Researcher: The target is a ferrous iron transporter FeoA-like domain-containing protein from Cytophagales.

Target sequence: MFLNKLTYTLRLFKINLNKVQGQTKSVADMVDGETAVISGFTDDQISVKLLEMGFLPGTAVRFNFKAPFGDPVCVSVSGYDLSLRLEEAATISIFN

Starting antibody Fv: VH: QVQLVQSGAEVKKPGASVKVSCKASGYIFTDNNLNWMRQAPGQGLEWMGWINPKSGTATYADKFQGRVTFTLDTSISTAYMELSRLRSDDTAVYYCAREDPMGPLQVKVITIWGQGTLVTVSS VL: DVVMTQSPLSLPVTLGQPASISCRSSQSLQLVENTSFLHWYLQKPGQSPQLLIYLMSNRFSGVPDRFSGSGSGTDFTLKISRVEAEDVGVYYCMQGIRAPFTFGQGTKLEIK

A model of the two together, with the target as the first chain:
């Protein structure tokens, strides 16, 4: 499922994964109002939940804000605004 | 059919506040964030911030933090922008605009704009 | 903040001739290779801005194919292949990669 979307995005935008390796950030590293494209996940178990929530590799994510105590964070993905724990956000890799 | 209709022009004195309304129609009001921009006469566009109508949470550009407040009345599909402690350089046309997810990447893009509201601040 | 710089600021064009507008950003707007978070808007006289091009090169619905966009991560161009009378107005580039979202100064296109 997510492999097909990532592959499609890589072909459509001519992205070479070898070029972006070593520069990968997570959603937890984003600043307010920043948009990036999801490249993958770093935790195999959390990724199942994230996929069910709509975090698909090859789609955009926008970091909207942190809650007052820094956790959870509010993001936009696949047309929806969602809350994520900062710990979960840290497992979502993004292209730089 | 998607429309954003704003309140009429306002004339204010320095130090006053203004509240501009933006009534949405043709879509479910809570589905899309609304952005606010302004344009001083003969000048370019300036982003002021956005509000999420589902949560009521607003983000403000730093320049306006502390002077601007975005609010909502979801029962009438209406957003409001209030700017306080007005100065003559706040004279501008104020716009609300809807953002939509666009393209294969589903990024949020400002698409549909209201007609604008002229606010004139003069002694 | 990301600073957006347009040139020229005034662009008189003969009807039927091409036009080109340049936009430069102070920081990269790249989302992925070949895609940058750069939009173009047209504000016709007495009207609100309307979206022309999103993500550097994609025409919004209803925008004629004489409009095209291209660029890199920091340098962007809007082209009009044959200017028509209805194309008169002010063109703005805008970055949406991070808040505060910022616009170029505008390029006023007029028929000479």

Modeller: All structures and binding effects here are computed from predicted complexes, not measured.

Researcher: The first round substitutes P to E at position H:104, with H: and L: marking the antibody's heavy and light chains, each numbered sequentially. How does it fare?

Modeller: It is predicted to be harmless but no better, so the starting design remains the current lead. In CDR-H3, H:P104 rests against target L12, and its backbone hydrogen bonds to target K5. Glutamate keeps neither interaction and only grazes K5, while L:V32 loses contact with target F13. Those contacts seem to count for little.

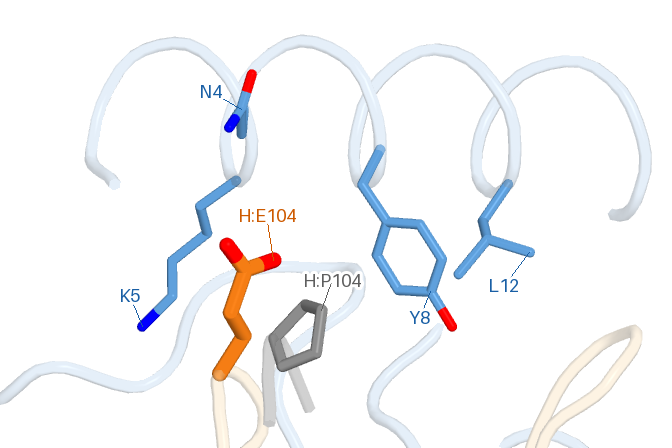
P to E at position H:104, with the old side chain gray, the new one orange and target N4, K5, Y8 and L12 blue. Dashes in these pictures mark polar contacts in a single prediction; only those that persist from model to model count as bonds in the text.

Researcher: What about N to D at position H:33, in CDR-H1?

Modeller: The calculation favors it, and it becomes the current lead. Asparagine only brushes target R62 and D81, whereas aspartate forms a salt bridge with R62, a strand residue. H:K108 also stops packing against that arginine. Since the two side chains are nearly the same size, the added negative charge is the likely benefit.

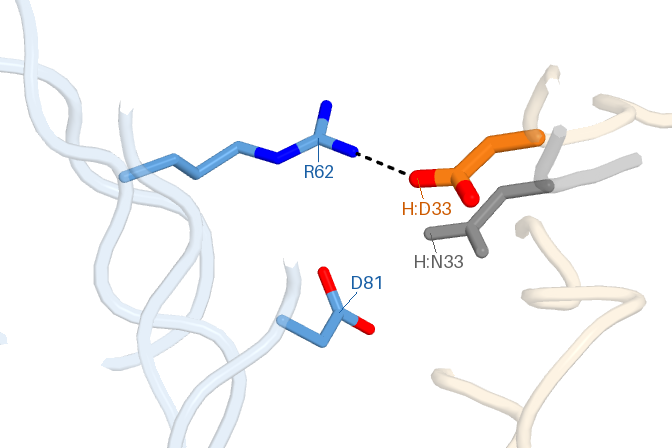
N to D at position H:33, beside target R62 and D81.

Researcher: And P to L at position H:101, in CDR-H3?

Modeller: It comes out ahead in the prediction and is carried forward. In the current lead, proline has no consistent target contact, but leucine lies against the target loop residues S78 and G79. Elsewhere, H:Q106 gains a hydrogen bond to target S78, H:K108 packs against target R62 again, and L:E33 meets target I15. The longer nonpolar side chain probably covers the loop better, and removing proline may also let CDR-H3 settle differently.

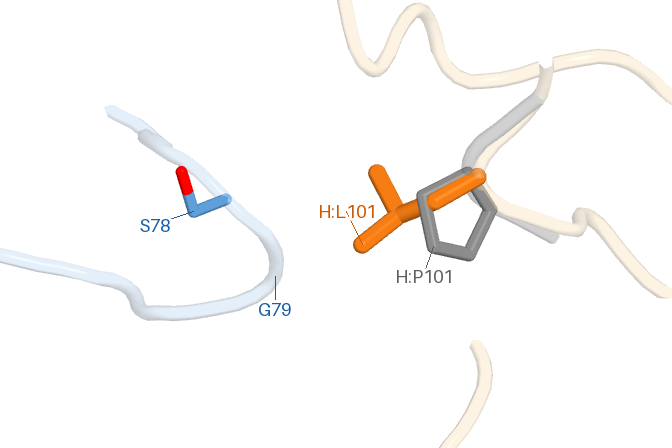
P to L at position H:101, with target S78 and G79.

Researcher: How does P to E at position H:104 do in this background?

Modeller: It is level by the score and is not kept. Proline's contacts with target K5 and L12 give way to a faint touch on G58. L:A99 gains a backbone hydrogen bond with target G33, while CDR-L1 loses its packing on target I15 and a hydrogen bond to the backbone of target N16. Again the glutamate finds no salt bridge.

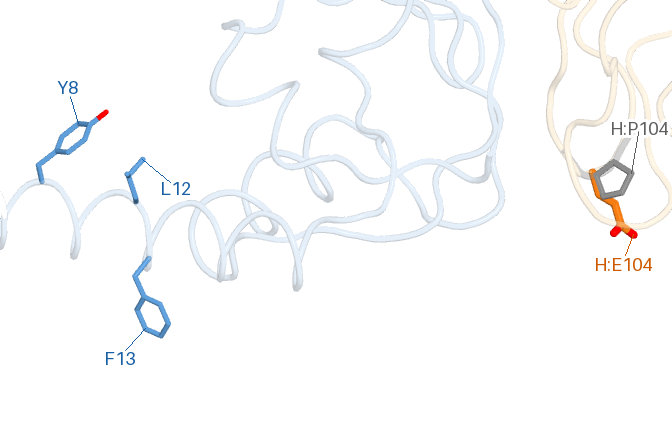
P to E at position H:104, near target Y8, L12 and F13.

Researcher: What happens with F to N at position L:37, in CDR-L1?

Modeller: It is superior by the score and joins the current lead. Phenylalanine packs against target T35, which asparagine hardly reaches, so the local contact does not explain the gain. Elsewhere, H:Q106 packs against target S78, L:L31 reaches target V37, and L:A99 bonds backbone to backbone with target G33. The H:P104 bond to target K5 and the light chain's packing on target I15 disappear. Removing the bulky ring may let the antibody sit differently along the target's strands.

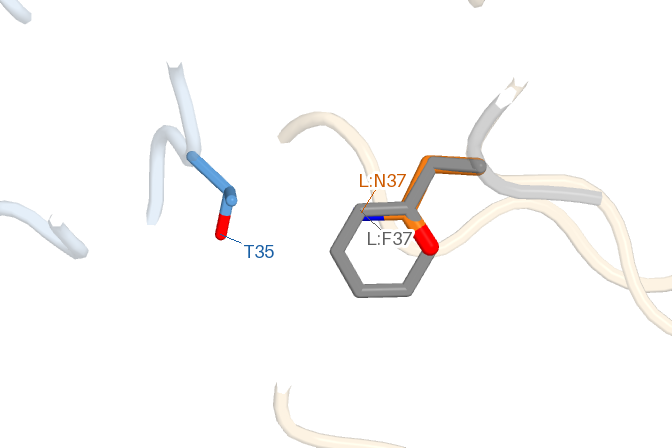
F to N at position L:37, next to target T35.

Researcher: Back in CDR-H3, what does L to F at position H:105 do?

Modeller: The prediction is a tie, so leucine stays. Both residues pack against target V37 and share a backbone hydrogen bond with target A60. The ring adds contact with target L12, but L:L31 loses its contact with V37, and the two changes may offset each other.

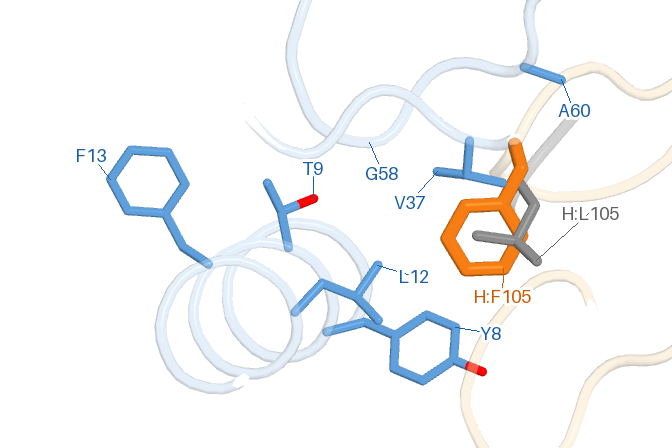
L to F at position H:105, among target residues including L12, V37 and A60.

Researcher: And next door, Q to E at position H:106?

Modeller: The calculation has no preference, and glutamine is retained. Both side chains hydrogen bond to target S78, while the packing shifts from S78 to target T59. An amide or a carboxylate can each accept a hydrogen bond, which may be all this position needs.

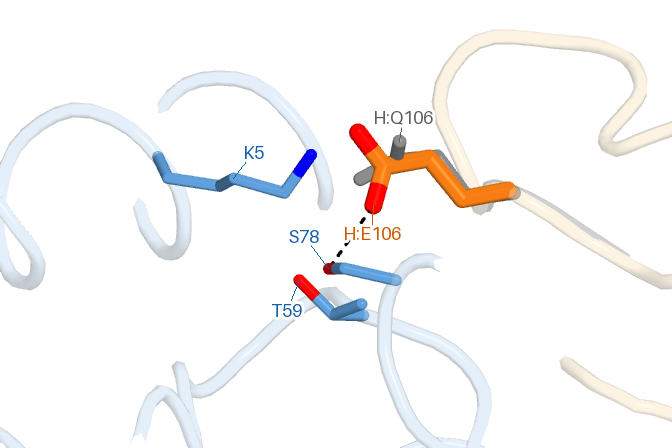
Q to E at position H:106, with target K5, T59 and S78.

Researcher: This round takes E to R at position H:99, also in CDR-H3. What is the result?

Modeller: It is strongly disfavored by the calculation and is dropped. Glutamate forms a salt bridge with target R62. The arginine variant cannot be placed reliably on the target, so its contacts are unknown. Replacing an attraction to R62 with a repulsion is the likely cause.

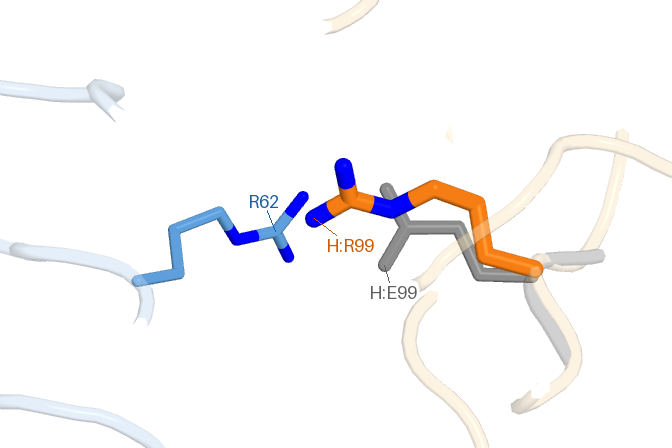
E to R at position H:99, overlaid on the earlier design's pose beside target R62.

Researcher: How about K to Y at position H:108, in the same loop?

Modeller: It comes out far behind in the prediction, so lysine stays. Despite their like charges, lysine packs against target R62, and it hydrogen bonds to target S76. Tyrosine packs against both but loses the bond. H:Q106 also loses its hold on target S78, and L:A99 its bond to target G33, suggesting that the rigid ring disturbs the wider fit.

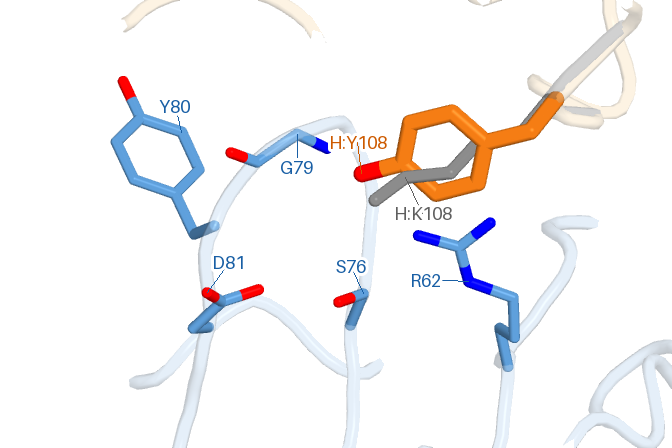
K to Y at position H:108, with target R62, S76, G79, Y80 and D81.

Researcher: In CDR-L3, what comes of R to K at position L:98?

Modeller: It is predicted to be harmless, with no gain to carry forward. Arginine packs against target E34 and forms a salt bridge with it. Lysine keeps only the packing, so a long, positive side chain may be enough without that close pairing.

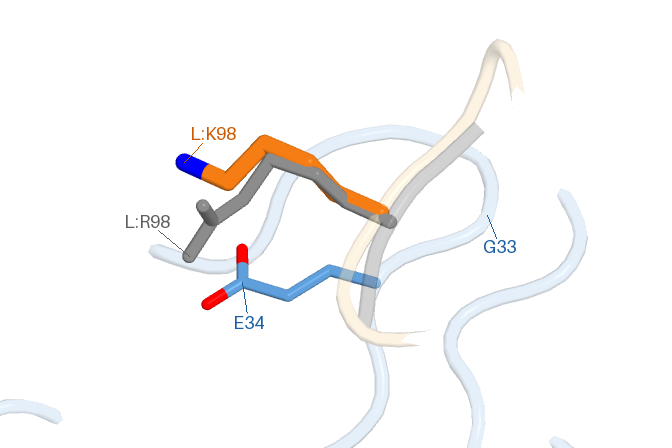
R to K at position L:98, beside target G33 and E34.

Researcher: And E to Q at position L:33, in CDR-L1?

Modeller: The two are about equal by the score, and the current lead stands. Neither residue holds a lasting contact with the target, so the charge seems unimportant here. H:Q106 loses its packing against target S78 at no evident cost.

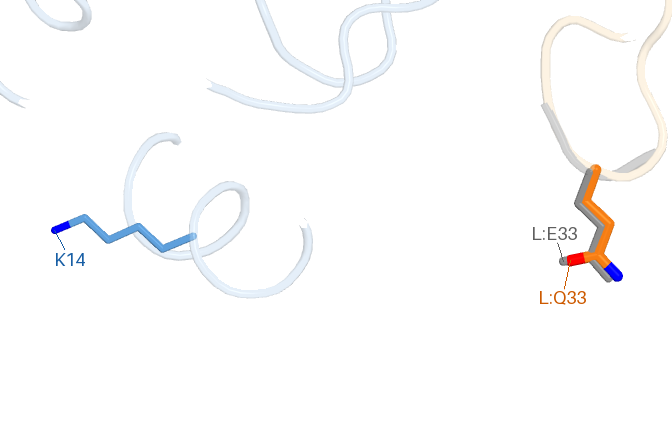
E to Q at position L:33, with target K14.

Researcher: What does R to Y at position L:98 give?

Modeller: It is predicted to be very harmful and is set aside. The variant has no dependable modelled placement, so there are no new contacts to inspect. Because lysine is tolerated, I infer that the site beside target E34 suits a flexible, positive side chain better than a neutral aromatic ring.

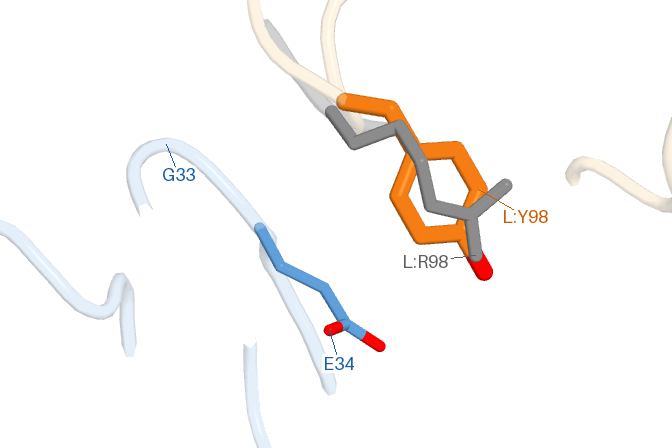
R to Y at position L:98, overlaid on the earlier design's pose near target G33 and E34.

Researcher: How does L to W at position H:105 compare?

Modeller: It comes out even, and leucine remains. Tryptophan keeps the packing against target V37 and the backbone bond with A60, while H:Q106 stops packing against target S78 and L:L31 against V37. All three hydrophobic residues seen here preserve the same two interactions, which may be why extra size changes little.

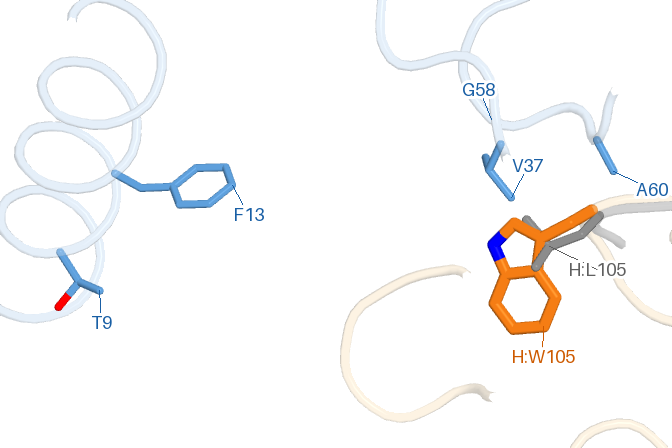
L to W at position H:105, with target T9, F13, V37, G58 and A60.

Researcher: And K to Q at position H:108?

Modeller: That substitution is inferior by the score and is not adopted. Glutamine only skims target R62, S76 and G79, without lysine's packing or hydrogen bond, and H:Q106 no longer packs against target S78. Both neutral replacements fall behind, so lysine's reach and bonding appear to outweigh any repulsion from R62.

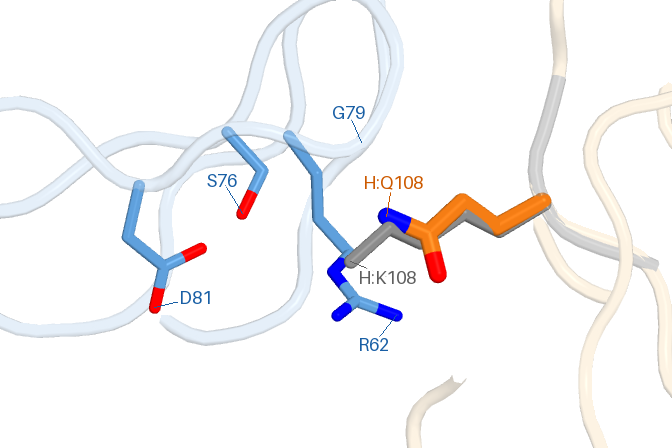
K to Q at position H:108, near target R62, S76, G79 and D81.

Researcher: What about P to Y at position H:104?

Modeller: The calculation treats it as neutral, so proline stays. In the current lead, proline makes only glancing contact with target G58, and tyrosine does the same. The position appears peripheral to the interface.

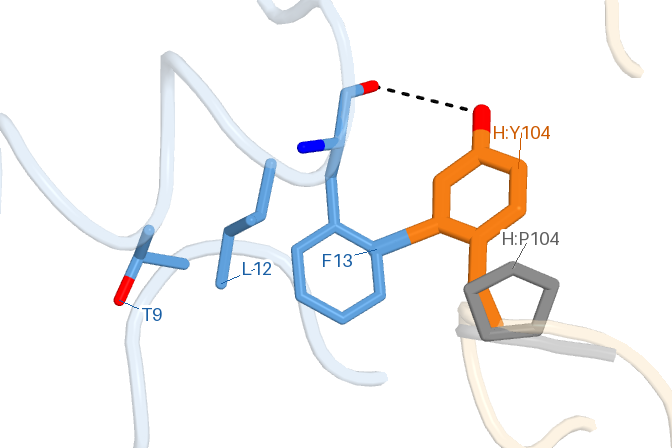
P to Y at position H:104, with target T9, L12 and F13.

Researcher: This round takes D to N at position H:33, restoring the starting residue. How does it fare?

Modeller: It is disfavored by the calculation, and aspartate is kept. The salt bridge with target R62 dwindles to a light touch, and H:Q106 loses its packing against target S78. This agrees with the forward substitution and again points to the value of the negative charge.

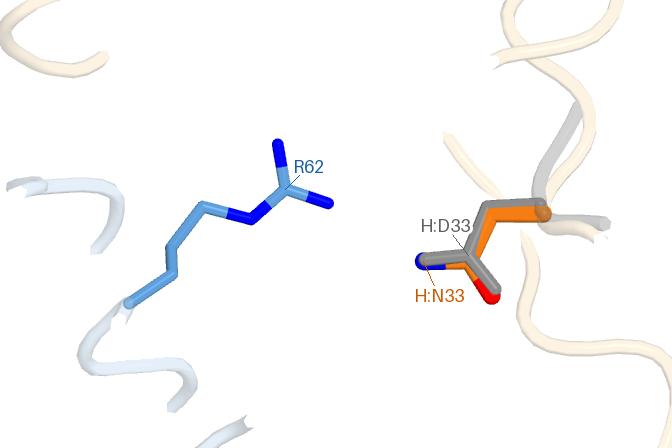
D to N at position H:33, beside target R62.

Researcher: And V to I at position L:32, in CDR-L1?

Modeller: It makes no clear difference in the prediction, so valine stays. Both branched, nonpolar side chains rest against target V37 and F95, and the extra carbon finds no new partner.

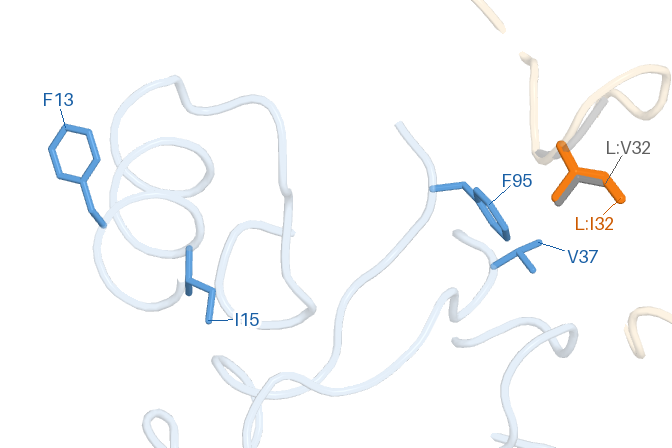
V to I at position L:32, among target F13, I15, V37 and F95.

Researcher: Which design ranks highest overall?

Modeller: The one combining N to D at position H:33, P to L at position H:101 and F to N at position L:37. It comes out far ahead of the start, with a confidently predicted interface.

Its sequence: VH: QVQLVQSGAEVKKPGASVKVSCKASGYIFTDNDLNWMRQAPGQGLEWMGWINPKSGTATYADKFQGRVTFTLDTSISTAYMELSRLRSDDTAVYYCAREDLMGPLQVKVITIWGQGTLVTVSS VL: DVVMTQSPLSLPVTLGQPASISCRSSQSLQLVENTSNLHWYLQKPGQSPQLLIYLMSNRFSGVPDRFSGSGSGTDFTLKISRVEAEDVGVYYCMQGIRAPFTFGQGTKLEIK

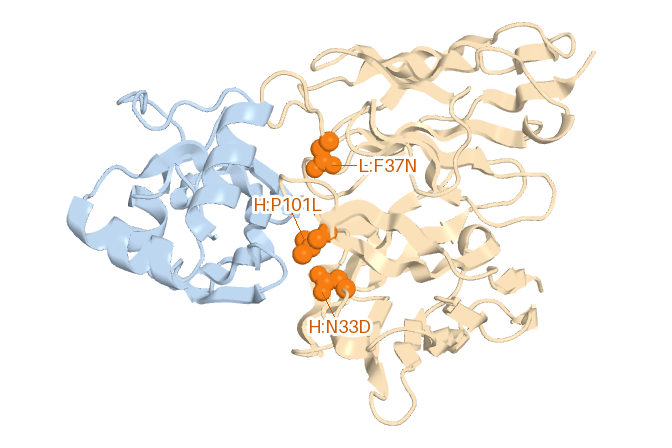
The whole final complex, with the target pale blue, the antibody pale orange and side chains that differ from the start as orange spheres.

Researcher: What does this target want from a binder?

Modeller: The predictions favor acidic partners for target R62 at both H:33 and H:99, along with lysine at H:108, which lies against that arginine and bonds to target S76. At the target's S78 and G79 loop, they favor leucine over proline at H:101 and accept either glutamine or glutamate at H:106. They also favor a long, positive residue at L:98 facing target E34, and asparagine over phenylalanine at L:37.

Hydrophobic residues at H:105, L:31 and L:32 cover target V37, with some freedom of size at H:105 and L:32. Backbone hydrogen bonds join H:L105, L:I97 and L:A99 to target A60, T35 and G33, respectively. H:W50, H:N52 and H:T57 also make contacts, though no substitution tests them.

The predictions argue against arginine at H:99, tyrosine at L:98, tyrosine or glutamine at H:108, and losing the charge at H:33. They show little to gain from the substitutions tried at H:104 and L:33.